Designing a minibinder against RhoL

The binder covers a mostly helical patch, bordered by loops and a strand, on the Ras-like GTP-binding protein RhoL from scallops (Pectinidae).

Target sequence: MVNASKPVSCTLVGDGMVGKTSIALSFIGKQAEENYVATVFENYAGGTSVAGEQYTVSIYDPAGKHDYASMRVCTYTDCEVILMCYNVSDRDSFDSIASFWLPEVRKFRGTKSTVILVATQTDTRNPDSDSSVSTEEGEKLAREINAGGYMETTTQNYDSVKTVFEKVVTCALKCRKKKKTLFKKISRR

Starting binder, 84 residues: SNNSPLARRLAALMARFFKYNGLGKAVTDRVIARMIRKMTEEQQEKMVRALEELERTQDDPGQRERNRELLDAINEILLDVLAQ

Co-folded model of the target and the binder:
């Protein structure tokens, strides 16, 4: 019985050092530092189960030595979900969501891909620090950018990471149901 | 058009380029064909020349400055096409 059923895909975006690669490697069970060179030049794949069905999630992480924007933007073209990441202890990375990452995605993809806003390293949040981004601020930004979801993650809590990729599958299935319905309408002609 | 000898040569070069850069699964033949369809013939010619040279020199550290120039030219064309 073949269990390589339904691939889904997502692209990680966000400032360097926000920990987006570490989220991908935590999901697939690998140490981020031990795989730095390999992960810069490759995509990852991990399995998850949603509603009793098995999915393979392909994760594109174009950061690192691929500094050319075209290399990053090519991963948006057929990508169903974009994970837009910021570090809760790095307010500049949070500000970059609105000032850089969302504009780039909208320029090259419009609104065709679902954006999920992802807060990373939530274990480091310090409510007494002005540089720390609160949950409420993250939720507000997610609403302002019409994100398909807002997720808070830390690699110290694997369930928080797993839930992000389950949301990726859920969003991708939504898009596929819409495309399948349109195809059936065209095919009846 | 995607059926010209120039377009077919470019498609093969682009497929190898993206595979070399770890993007072979993300940038499929369908995506490549779509990008080429949006290029002018002049852009296709520039891409072929840049990609052919880069493929010969990309692993040569003595060509680092030239390789950067080639990648800059490729990036400019790809961004223009991807913005359409």
């Amino acid at each position: 019985m073949v269990n390589a059923s339904k691939p889904v895909s997502c692209t990680l975006v966000g400032d360097g050092m926000v920990g987006k690669t570490s989220i991908a490697l935590s999901f697939i069970g690998k140490q981020a530092e031990e795989n730095y060179v390999a992960t810069v030049f490759e995509n990852y794949a991990g399995g998850t189960s949603v509603a009793g069905e098995q999915y393979t999630v392909s994760i594109y992480d174009p950061a690192g030595k691929h500094d050319y924007a075209s290399m990053r933007v090519c991963t948006y073209t057929d990508c169903e979900v974009i994970l837009m990441c910021y570090n809760v202890s790095d307010r500049d990375s949070f500000d970059s969501i609105a000032s850089f990452w969302l504009p780039e995605v909208r320029k090259f993809r419009g609104t065709k891909s679902t954006v999920i806003l992802v807060a990373t390293q939530t274990d480091t949040r310090n409510p007494d620090s002005d540089s720390s981004v609160s949950t409420e601020e993250g939720e507000k930004l997610a609403r302002e950018i019409n994100a398909g979801g807002y997720m808070e993650t830390t690699t110290q809590n694997y369930d928080s990471v797993k839930t992000v990729f389950e949301k990726v599958v859920t969003c991708a299935l939504k898009c596929r149901k819409k495309k399948k319905t349109l195809f059936k309408k065209i095919s009846r002609r | 058009s995607n059926n010209s000898p120039l377009a077919r040569r470019l498609a093969a070069l682009m497929a190898r380029f993206f595979k070399y850069n770890g993007l072979g699964k993300a940038v499929t033949d369908r995506v490549i064909a779509r990008m080429i369809r949006k290029m002018t013939e002049e852009q296709q010619e520039k891409m072929v020349r840049a990609l052919e040279e880069l493929e010969r020199t990309q692993d040569d550290p003595g060509q680092r400055e030239r390789n950067r120039e080639l990648l800059d030219a490729i990036n400019e064309i790809l961004l223009d096409v991807l913005a359409q």

All structures here are computed, and each mutation's effect is judged from a model's scoring of the interface, not from measurement. Every candidate mutates the baseline, the best binder so far, which changes only where stated.

What comes of N21->L, N75->K and L82->V? N21 touches target H66 and M71, N75 meets target Y68 and hydrogen-bonds to S70, and L82 rests against target V73, C74 and F108.

Prediction: The set is very harmful, and the binder cannot be placed reliably. Lysine may fit poorly beside target S70, but no mutation can be singled out.

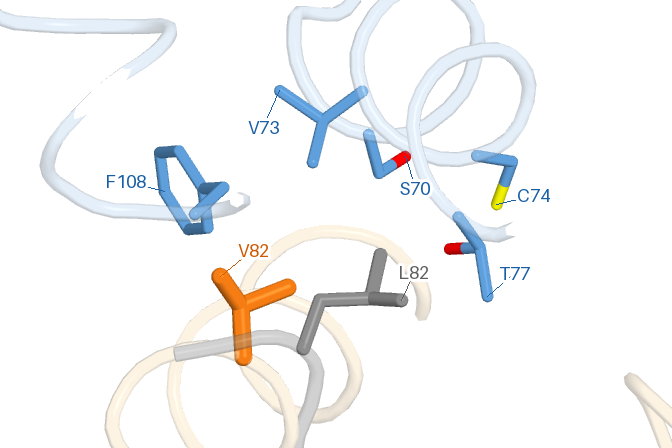
L82->V overlaid on the earlier pose, with the old side chain gray, the new orange, and target S70, V73, C74, T77 and F108 blue. In every panel, a dashed line is a polar contact in that particular model; some don't hold up in repeat predictions, and the text doesn't count them.

What about N75->D alone, at the helix 4 position that meets target Y68 and S70?

Prediction: It stabilizes the complex and enters the baseline. D75 keeps the same contacts, including hydrogen bonds to the backbone and side chain of target S70. A charged acceptor of the same size may strengthen those bonds.

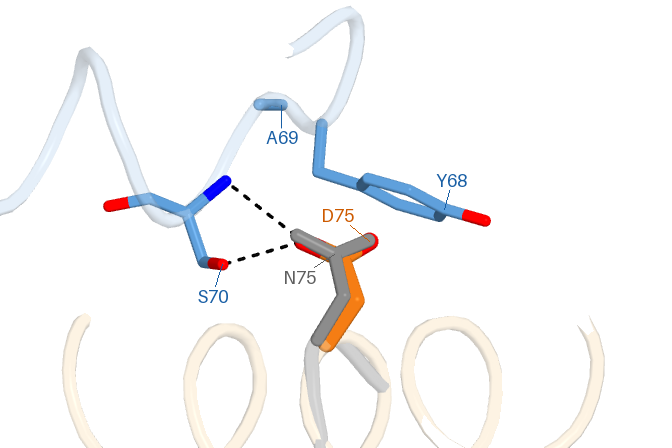
N75->D beside target Y68, A69 and S70.

How do F17->I, V27->L and R34->Q fare? F17 lies against target M71, V27 against target C74, and R34 forms a salt bridge with target D78.

Prediction: This candidate is far inferior by the score. No dependable arrangement emerges, so contacts cannot explain why.

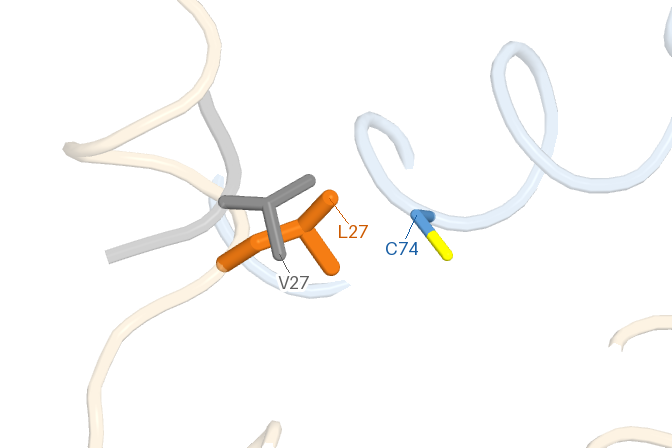
V27->L beside target C74.

What if F17->W and L23->W put tryptophan at two positions touching target M71?

Prediction: The pair strongly destabilizes the complex. W23 still meets target M71 and binder M35 reaches target C74, but W17 has no lasting contact and binder N21 leaves target H66. Two large rings may be too bulky here.

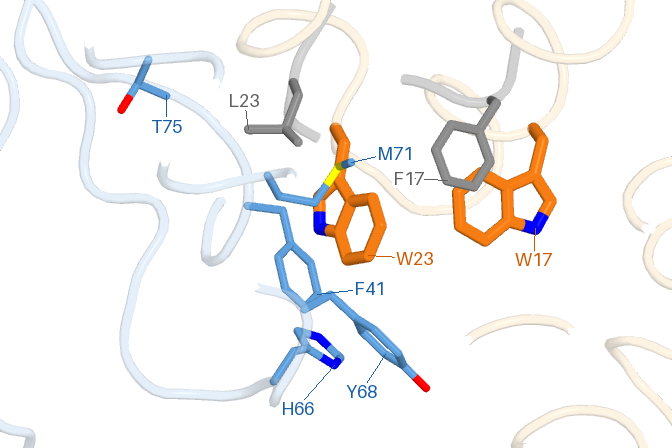
L23->W and F17->W near target F41, H66, Y68, M71 and T75.

What follows from F17->V, V27->W and L71->F, whose original residues touch target M71, C74 and Y68, respectively?

Prediction: They are very harmful, leaving the binder's placement uncertain. Shrinking one nonpolar side chain while enlarging two may spoil the fit.

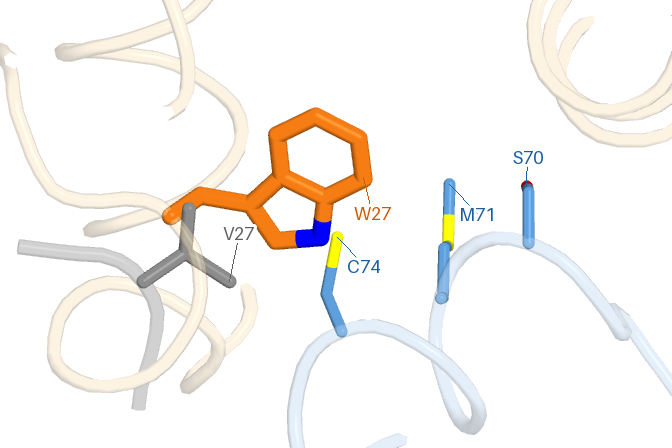
V27->W near target S70, M71 and C74.

And N21->I with L23->F? Both original residues contact target M71, and N21 also reaches target H66.

Prediction: The candidate is far inferior by the score, with no trustworthy structure of the complex. Losing the polar amide or crowding target M71 could be responsible.

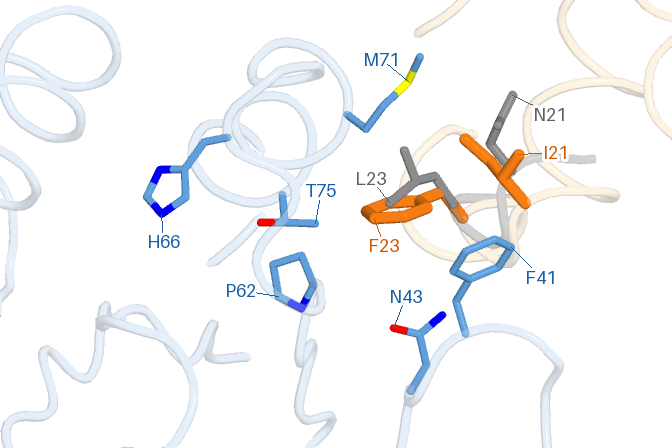
L23->F and N21->I near target F41, H66 and M71.

What do R34->A, D72->G and L79->I do? R34 pairs with target D78, D72 lies against target Y68 and hydrogen-bonds to it, and L79 touches target A69, S70 and F108.

Prediction: They are harmful. The salt bridge disappears, G72 only grazes target Y68, and I79 misses target F108. New binder loop contacts with target F41, N43 and D78 apparently do not compensate.

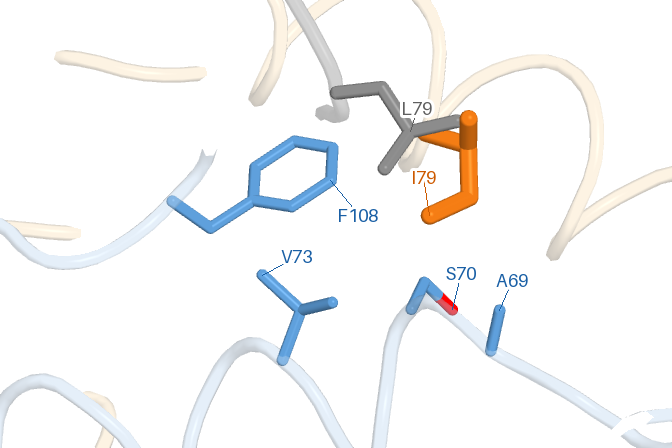
L79->I beside target A69, S70, V73 and F108.

How about F17->R, A26->G and R34->I? F17 meets target M71, A26 sits against target Y60 and T75, and R34 pairs with target D78.

Prediction: Together they greatly destabilize the complex. The binder shifts, R17 and G26 make no consistent contact, and I34 only brushes target D78. Lost nonpolar packing probably outweighs a new salt bridge from binder K25 to target D61.

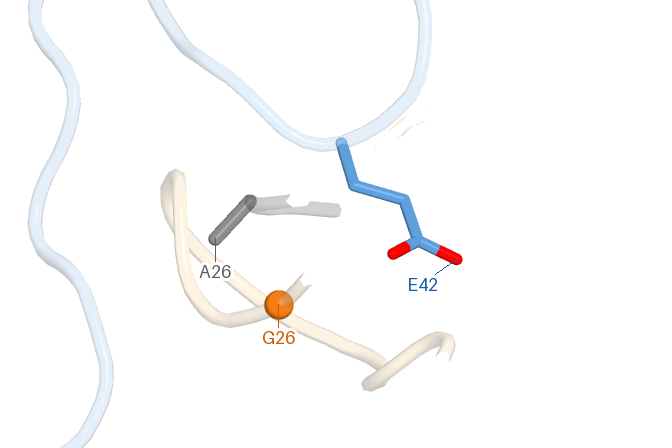
A26->G near target E42, with the old binder overlaid on the new pose.

What happens with R9->E, A26->P and V31->T? R9 has no regular partner, A26 touches target Y60 and T75, and V31 in helix 2 meets target T77.

Prediction: The combination is very harmful, and the binder finds no convincing position. Proline may distort its loop, though that effect is not isolated.

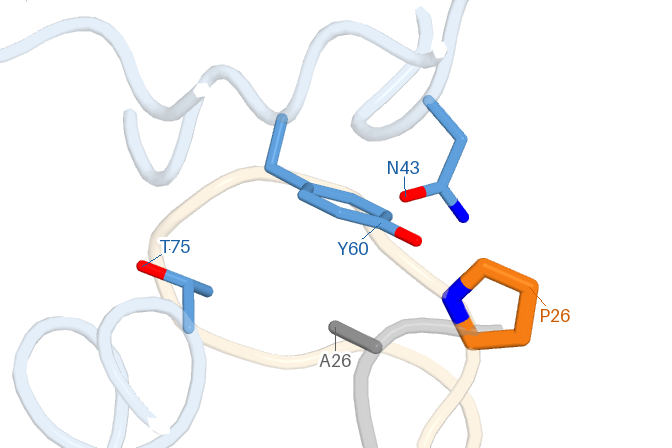
A26->P overlaid on the earlier pose, near target N43, Y60 and T75.

What does N21->T do alone, where helix 1 meets target H66 and M71?

Prediction: It is far inferior by the score. T21 retains only target M71. Binder L23 gains target F41, but binder K25, R34 and R68 lose their links to target N43, D78 and Y68. Asparagine may help seat the binder in a way that threonine, branched near the backbone, cannot.

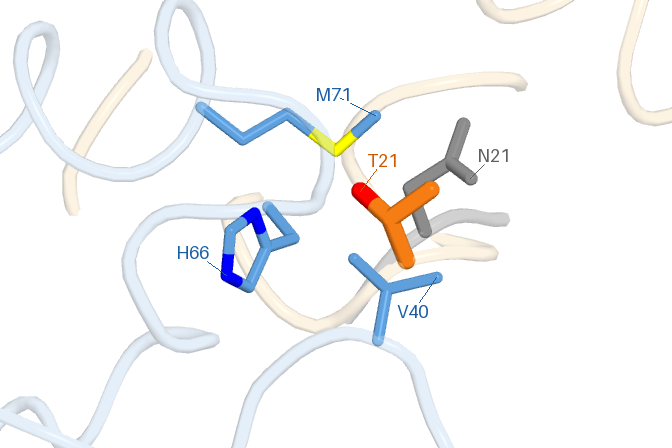
N21->T beside target V40, H66 and M71.

Where do A26->V, R68->Q and L82->V lead? A26 touches target Y60 and T75, R68 has a backbone hydrogen bond with target Y68, and L82 contacts target S70, V73, C74 and F108.

Prediction: They strongly destabilize the complex. The binder moves, V26 adds target D78, and Q68 hydrogen-bonds to target Y68. V82 keeps only target F108, which binder L79 loses. Valine may be too short at 82, although the other mutations could contribute.

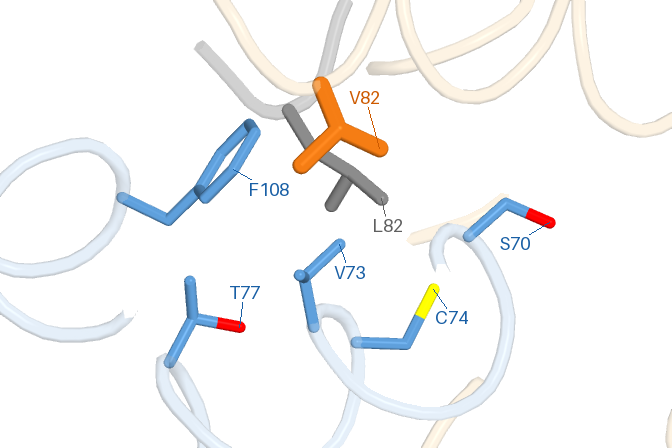
L82->V near target S70, V73, C74, T77 and F108.

What of G22->K, K25->A and L71->M? In the binder's loop, G22 skims target E42 and N43, and K25 touches target N43. L71 rests against target Y68.

Prediction: The set is helpful, and all three join the baseline. Binder G24 and A25 gain backbone hydrogen bonds with target E42, which K22 grazes. A25 and M71 keep their positions' partners, and binder L79 adds target V73. The loop may sit more snugly, though the credit cannot be divided.

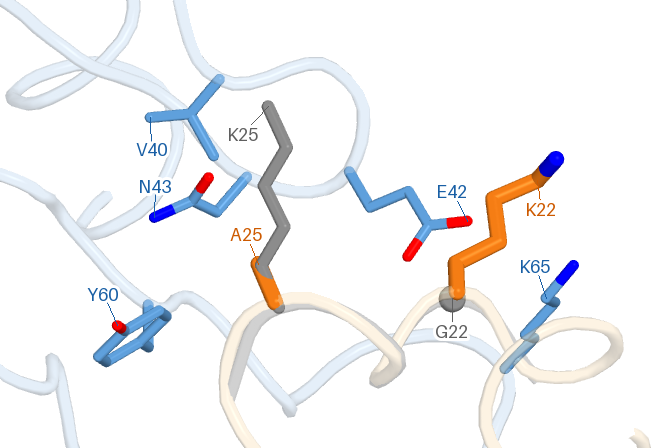
K25->A and G22->K near target E42, N43 and Y60.

How do Y20->H and R34->M fare? Y20 has no persistent target contact, while R34 forms the salt bridge with target D78.

Prediction: This candidate is superior by the score and becomes the baseline. H20 also lacks a regular partner, and M34 just brushes target T77. The contacts do not explain the gain, but this particular salt bridge appears dispensable.

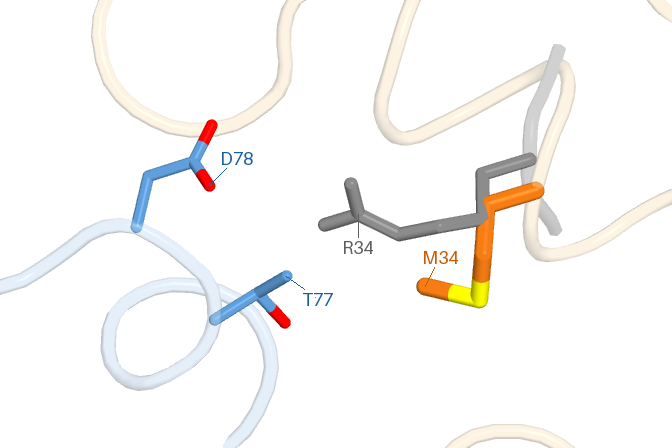
R34->M beside target T77 and D78.

What if L23->V shortens the loop residue touching target M71 and C74?

Prediction: It is harmless, scoring about the same, and the baseline keeps L23. V23 meets target C74 and T75 while binder F18 picks up target M71, perhaps making up for the shorter side chain.

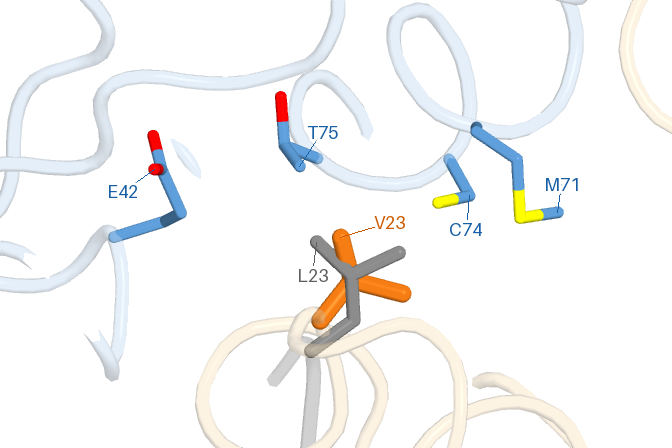
L23->V near target E42, M71, C74 and T75.

What comes of K19->S, A25->I and R30->E? K19 grazes target E42, A25 has a backbone hydrogen bond with it, and R30 now forms a salt bridge with target D78.

Prediction: They destabilize the complex. S19 and I25 preserve those contacts, but E30 disengages. Repulsion from target D78 is a plausible cause, though R30->E is not tested alone.

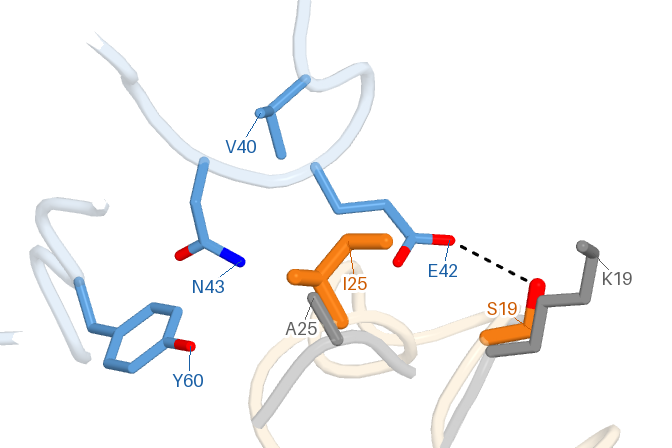
A25->I and K19->S near target V40, E42, N43 and Y60.

And K22->A with L78->M? K22 lightly contacts target E42 and N43, and L78 lies against target S70.

Prediction: The pair is very harmful. A22 skims target N43, and M78 extends to target M71. Binder F18 moves from target C74 to M71, which binder N21 loses. The longer methionine may be displacing helix 1 side chains.

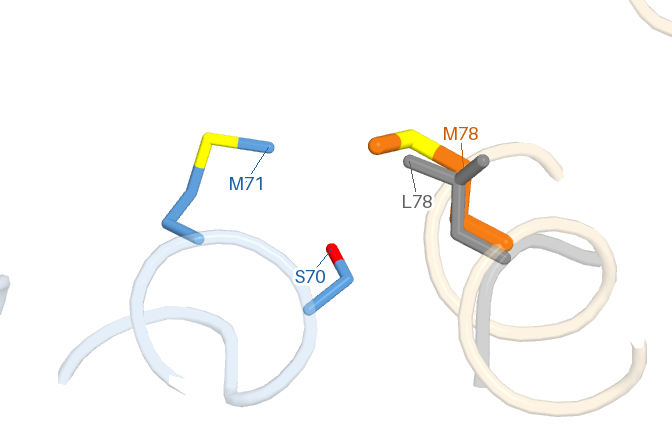
L78->M beside target S70 and M71.

What do A26->K, M71->L and L79->M do? A26 touches target Y60 and T75, binder M71 meets target Y68, and L79 contacts target A69, S70, V73 and F108.

Prediction: The result is far inferior by the score. Those contacts persist, K26 adds a hydrogen bond to the backbone of target T75, and binder L82 gains target S70, while binder A83 loses target F108. This explains little, though confining a charged lysine may be costly.

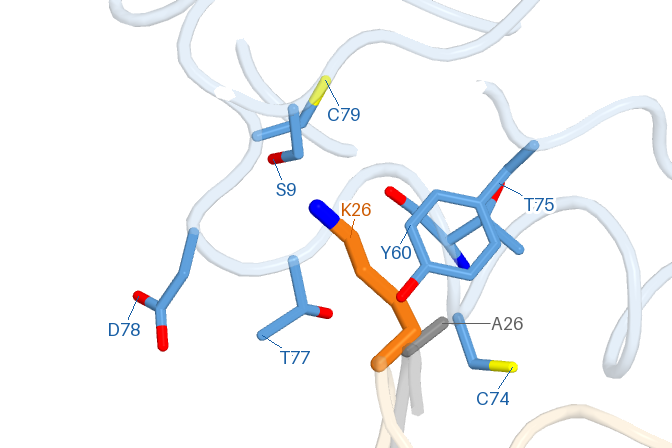
A26->K near target Y60, C74, T75 and D78.

The best design overall carries Y20->H, G22->K, K25->A, R34->M, L71->M and N75->D. It is far superior to the start by the score, and its interface is predicted with confidence.

Final binder: SNNSPLARRLAALMARFFKHNKLGAAVTDRVIAMMIRKMTEEQQEKMVRALEELERTQDDPGQRERNRELMDAIDEILLDVLAQ

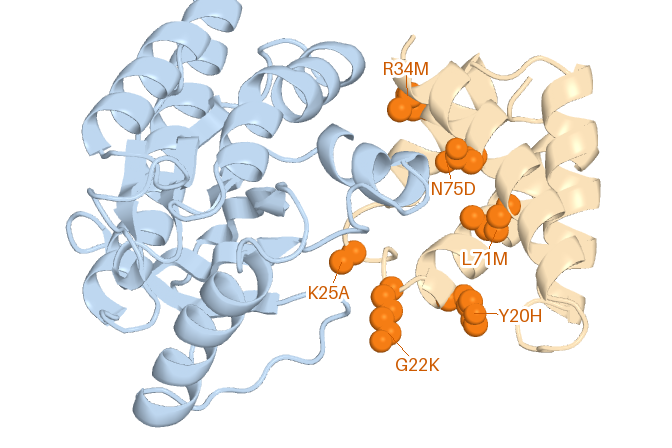
The final complex, with the target pale blue, the binder pale orange and the side chains that differ from the start as orange spheres.

Along the binder's helix 4, the predictions favor aspartate at 75 to hydrogen-bond with target S70, the only gain traced to a single mutation. Binder R68, M71 and D72 surround target Y68, while leucines at 78, 79 and 82, with A83, cover the surface from target S70 to F108.

Elsewhere they favor keeping binder F17, F18, N21 and V27 around target M71 and C74, with leucine or valine at 23. The preferred loop has alanine at 26 against target Y60 and T75, and backbone hydrogen bonds from 24 and 25 to target E42. In helix 2, V31 meets target T77 and R30 pairs with target D78, while position 34 needs no charge.

The clearest mutation to avoid is N21->T. On the weaker evidence of combined mutations, the predictions also disfavor replacing F17 or A26, aromatic rings at 23 or 27, an acid at 30, methionine at 78 and valine at 82.